The target is a DUF4262 domain-containing protein from Sphingomonadaceae.

Target sequence: MSDRPLNDYETRILANVRDHGCHVVSVFDSEDDAKSFVYSVGFWESVGQPEVIILGLPAQMGAFAVNETYRQCKAGLQLADGQLIEGLLDGYDVTCMARAVDRQHLIPDYLNSALWYHNFRTGQPLDAVYQLVWTYEGRWPWDEAAPVELLEDQPLLYSGKFH

Starting nanobody, numbered sequentially along the chain: EVQLVESGGGLVQPGGSLTLSCAASGFTDGLNGLAWYRQAPGKKRELVAGIISKTLHLYMDSVKGRFTISRDNAKNSVYLQMNSLRAEDTAVYYCAAVGASLQGVDGPDIYWGQGTLVTVSS

All structures and binding outcomes here are computed, not measured.

## Mutant 1

In silico, S to V at position 101 with G to S at position 107 should lower affinity. In CDR3, V101 gains packing and a backbone hydrogen bond with target F28, while S107 only grazes the target. These contacts do not explain the setback. The starting nanobody remains the working design.

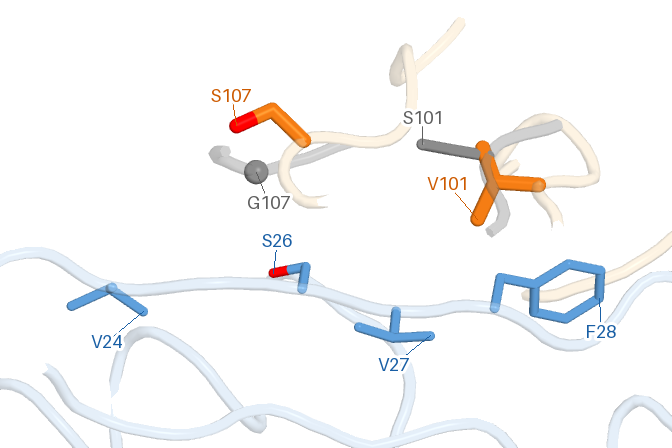
Substitutions to V101 and S107 near target S26 and F28, with old side chains gray, new ones orange and target residues blue. Dashes in these pictures mark polar contacts in a single prediction; the text follows the consensus of the predictions, so the two can differ.

## Mutant 2

Swap H to K at position 57 and L to G at position 102, and predicted binding weakens. K57 in CDR2 keeps the backbone hydrogen bond to target Y136, and CDR3 position 102 makes little contact either way. Binder R71 loses its salt bridge to target D33, a possible cause.

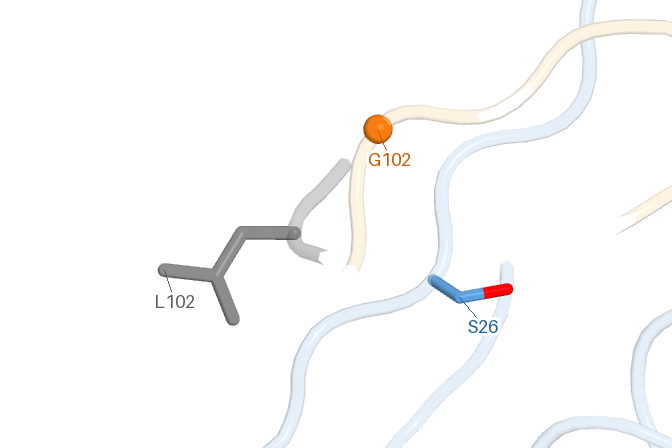
L to G at position 102, beside target S26.

## Mutant 3

Versus the working design, N to I at position 32 with Y to L at position 59 is predicted to bind worse. CDR1 gives up N32's packing against target F28 and D33, and CDR2 its light touch on target Y92. Binder P108 also leaves target F28.

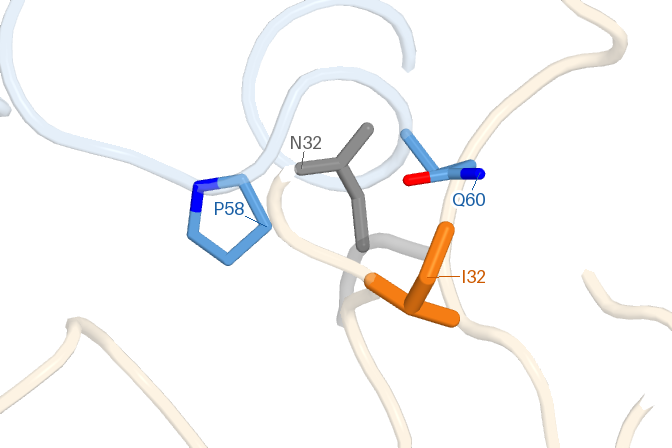
N to I at position 32, with target P58 and Q60.

## Mutant 4

In silico, D to E at position 106 should raise affinity. This CDR3 residue trades contacts with target Y9, R12 and H23, including the R12 salt bridge, for packing and a hydrogen bond with target H20. The charge is unchanged, so the extra reach may be what helps. Elsewhere, binder K64 gains a salt bridge to target E137. E106 is carried forward.

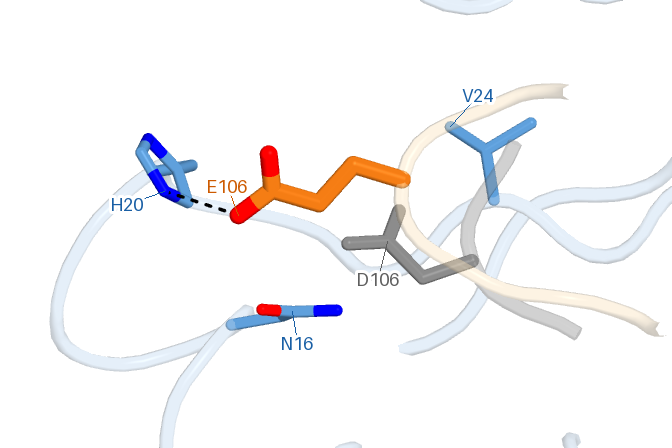
D to E at position 106, near target H20.

## Mutant 5

Swap K to S at position 54 and the modelled binder ends up far weaker. K54 in CDR2 only brushes target E149, and S54 holds no steady contact. That seems too little to explain the drop, although binder K64 also loses its salt bridge to target E137.

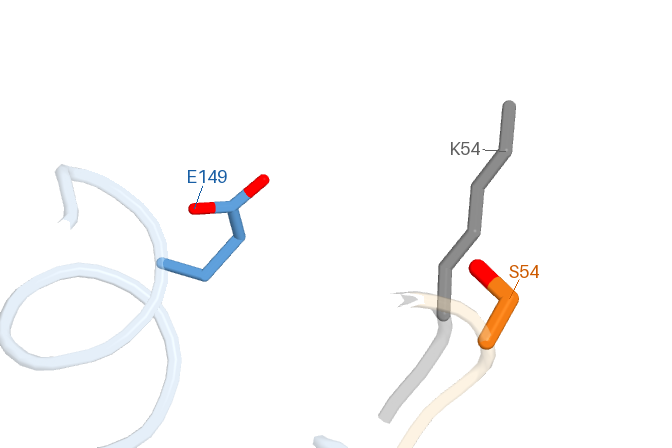
K to S at position 54, beside target E149.

## Mutant 6

This mutant combines N to G at position 32, I to E at position 52, L to V at position 58 and V to Y at position 105. Versus the working design, it is predicted to bind far worse, and it cannot be placed reliably on the target. Binder I52 had rested against target P58 and W134, a nonpolar patch that may resist a charge, but no substitution is isolated.

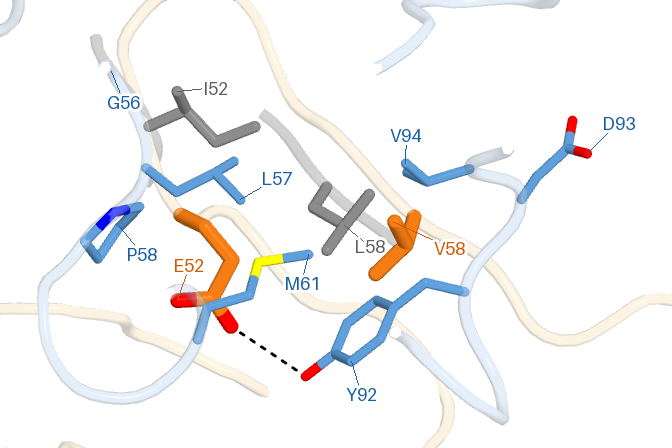
Substitutions to E52 and V58, with target P58, M61 and Y92.

## Mutant 7

In silico, K to S at position 54, L to G at position 102, Q to R at position 103 and G to N at position 107 should together raise affinity. The pose shifts, and three largely idle CDR3 positions engage. G102 and N107 form backbone hydrogen bonds with target S30 and S26 respectively, and R103 forms a salt bridge with D29 in an acidic target loop. All four are kept. S54 and G102 appeared in poorer mutants earlier, so their effects may depend on context.

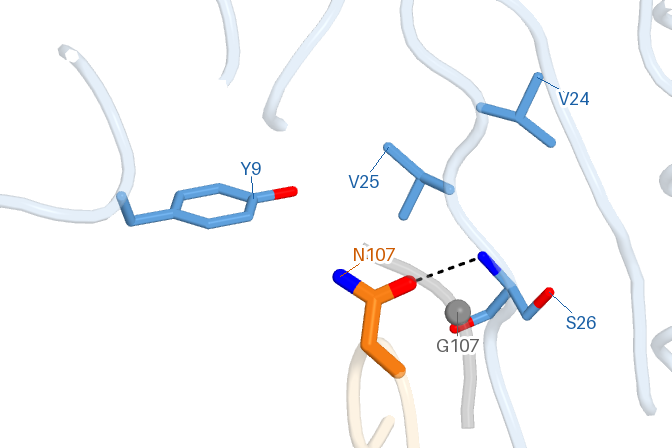
G to N at position 107, near target Y9 and S26.

## Mutant 8

Swap I to L at position 52 and H to T at position 57, and the binder is expected to end up stronger. L52 still lies against target P58 and W134, and T57 keeps the backbone bond to target Y136. Framework D61 gains contact with target D93, perhaps reflecting a better overall fit. Both substitutions join the working design.

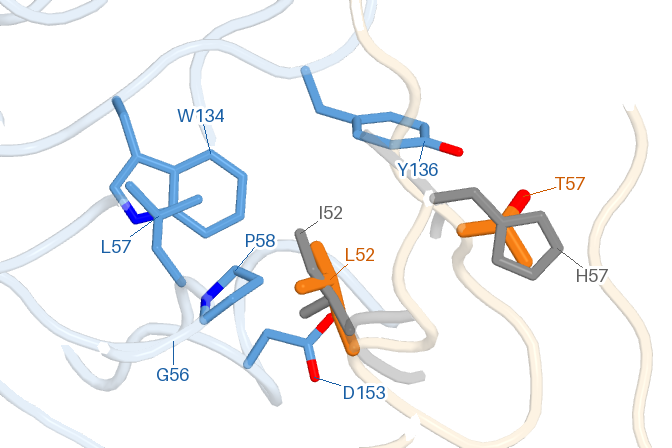
Substitutions to L52 and T57, with target P58, W134 and Y136.

## Mutant 9

Versus the working design, G to M at position 33 with V to L at position 98 is predicted to bind worse. M33 in CDR1 adds packing against target P58, and L98 in CDR3 meets target F28 as valine did. The contacts leave the decline unexplained.

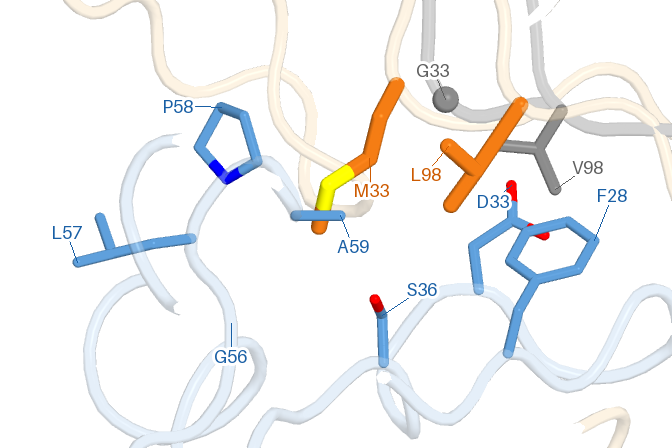
Substitutions to M33 and L98, with target F28 and P58.

## Mutant 10

In silico, N to A at position 32, T to G at position 55, V to R at position 105 and P to A at position 108 should leave affinity about the same. Both alanines retain contact with target F28. R105 keeps its backbone bond to F28 and adds salt bridges to target D29 and D109. However, binder positions 55 and 102 lose hydrogen bonds to target E149 and S30 respectively, so gains and losses may cancel. None is kept.

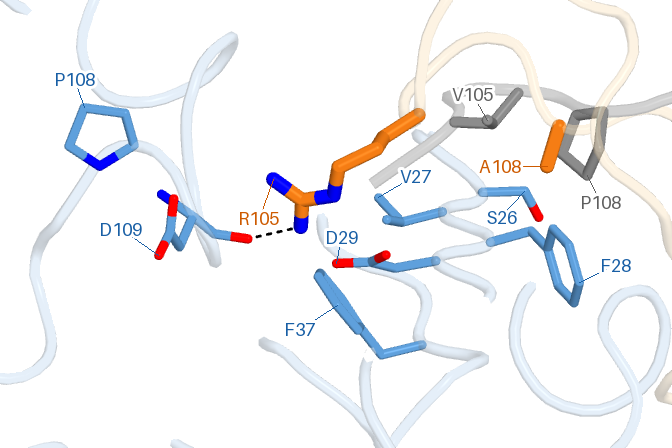
Substitutions to R105 and A108, with target F28, D29 and D109.

## Mutant 11

Swap V to L at position 98 and G to R at position 102, and predicted binding weakens. Position 98 moves from target F28 to A59. R102 loses glycine's hydrogen bonds to target S30 and only skims the acidic loop, forming no salt bridge in return.

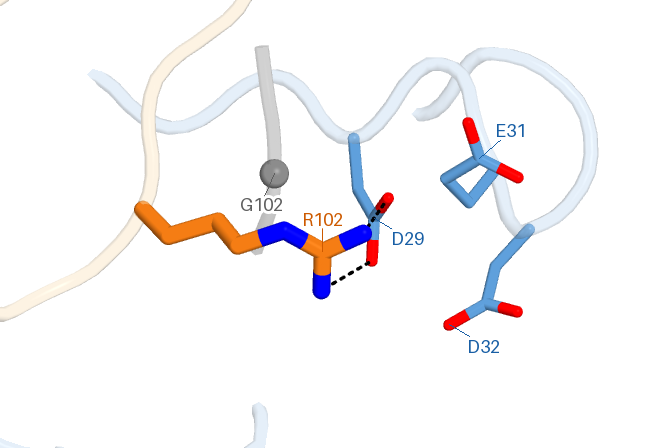
G to R at position 102, near target D29, E31 and D32.

## Mutant 12

Versus the working design, G to P at position 102 with E to D at position 106 is expected to bind worse. Proline has no backbone NH to donate, and the bonds to target S30 disappear. D106 regains the salt bridge to target R12 but lacks the hydrogen bonds that E106 now makes to target Y9, Y39 and S113.

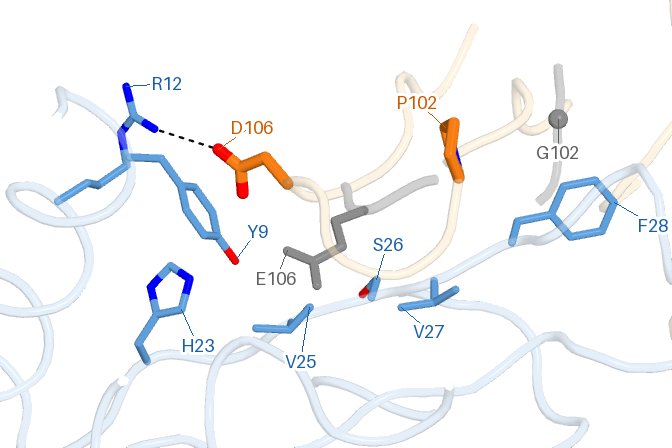
Substitutions to P102 and D106, with target Y9, R12 and F28.

## Mutant 13

In silico, T to G at position 55 with V to L at position 98 should raise affinity. G55 in CDR2 gives up a hydrogen bond to target E149, while L98 stays against target F28. Binder N107 gains a hydrogen bond to target Y9 as binder E106 loses one to target S113. This exchange offers no clear reason for the gain. Both substitutions are carried forward.

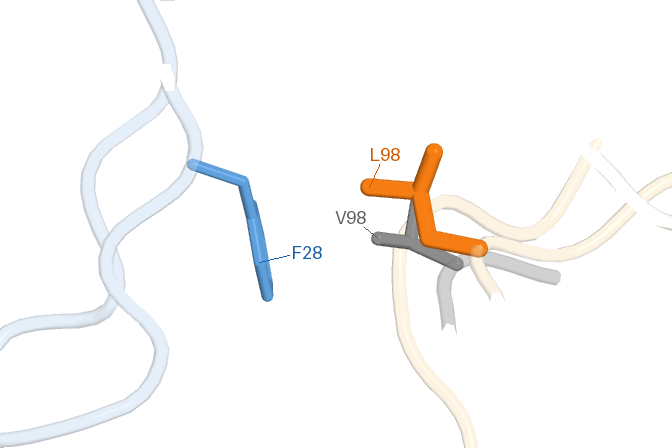
V to L at position 98, beside target F28.

## Mutant 14

Swap L to H at position 56 and V to D at position 105, and the modelled binder ends up far weaker, with no dependable placement. L56 in CDR2 had nestled among target Y136, P147, E149 and L150, where polar histidine may fit poorly. D105 might also be repelled by the target's acidic loop. Either could be responsible.

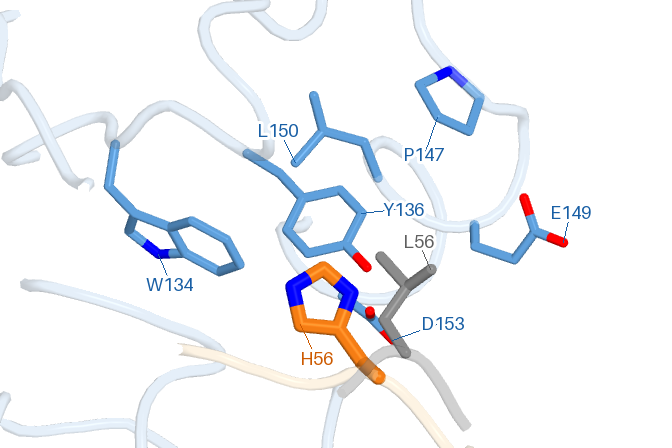
L to H at position 56, with target Y136, P147, E149 and L150.

## Mutant 15

This mutant carries L to N at position 52, L to K at position 98, P to L at position 108 and I to F at position 110. Versus the working design, it is predicted to bind far worse. N52 adds hydrogen bonds to target G56 and D153, and F110 stays on target Q60. K98 leaves target F28, which L108 now touches. Replacing two packed leucines with polar side chains may cost more than the new bonds repay.

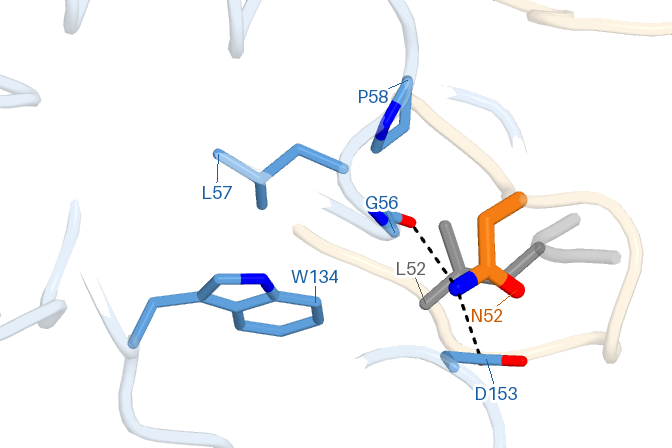
L to N at position 52, with target G56, P58 and D153.

## Mutant 16

In silico, V to S at position 105 should lower affinity. The backbone hydrogen bond to target F28 gives way to glancing contact. Valine and arginine both support that bond, so serine may hold this part of CDR3 less well in an extended shape.

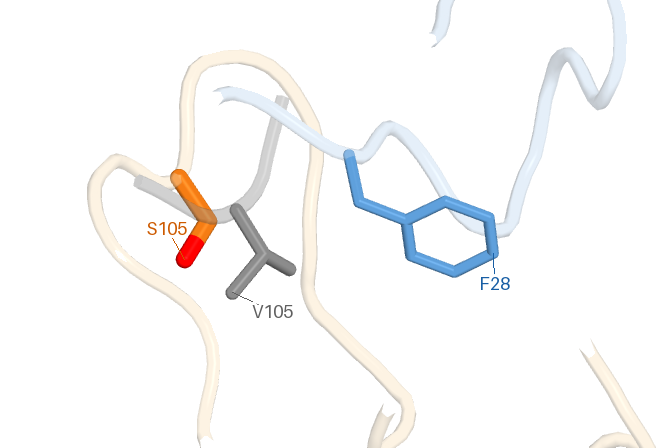
V to S at position 105, beside target F28.

## Mutant 17

Swap I to A at position 110 and the binder is expected to end up weaker. I110 in CDR3 leans on target Q60, which alanine appears too short to reach. Binder K64 also loses its salt bridge to target E137.

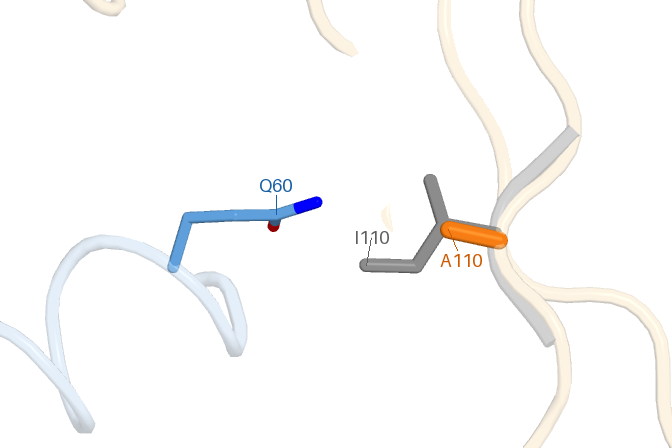
I to A at position 110, beside target Q60.

## Mutant 18

Versus the working design, L to S at position 98 is predicted to bind worse. Serine still touches target F28 but offers the ring less nonpolar surface. CDR3 may loosen as a result, since binder G102, P108 and I110 all lose contacts.

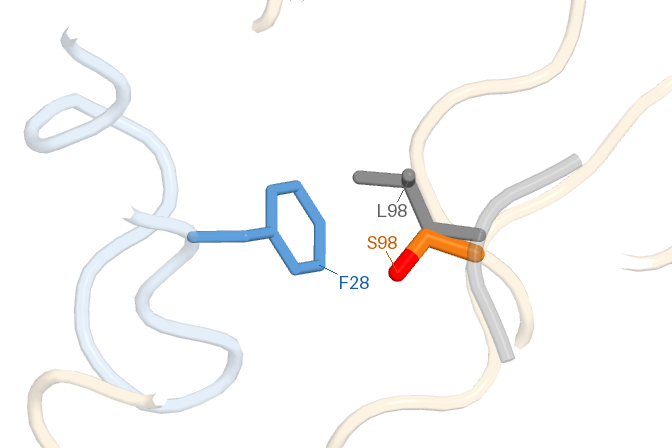
L to S at position 98, beside target F28.

## The resulting design

Mutant 13 is the best overall and is predicted to bind far better than the start. It carries L52, S54, G55, T57, L98, G102, R103, E106 and N107.

Final sequence: EVQLVESGGGLVQPGGSLTLSCAASGFTDGLNGLAWYRQAPGKKRELVAGILSSGLTLYMDSVKGRFTISRDNAKNSVYLQMNSLRAEDTAVYYCAALGASGRGVENPDIYWGQGTLVTVSS

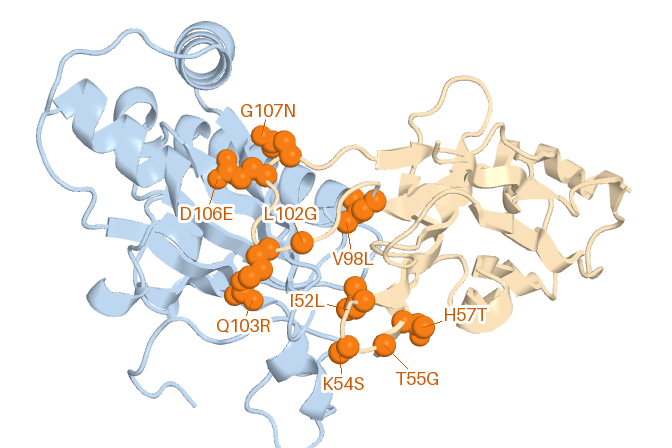
The final complex, with the target pale blue, the binder pale orange and side chains changed from the start as orange spheres.

## What this target wants

The predictions favor a CDR3 whose backbone pairs with target S26, F28 and S30, through binder N107, V105, G104 and G102. Around that pairing they favor glutamate over aspartate at 106, and sizeable aliphatic side chains at 98 and 110 against target F28 and Q60. Positively charged R103 complements target D29 and D32, though it is never tested alone.

In CDR2, the favored design sets nonpolar L52 against target P58 and L56 among target Y136, P147 and L150. The framework contributes too: binder L47, M60 and D61 gather around target Y92, and binder K64 pairs with target E137.

The predictions argue against serine at binder positions 98 or 105, alanine at 110, and serine at 54 without the accompanying CDR3 changes. Combined substitutions suggest, less certainly, avoiding polar residues at 52 and 56, lysine at 98, arginine or proline at 102, and aspartate at 105.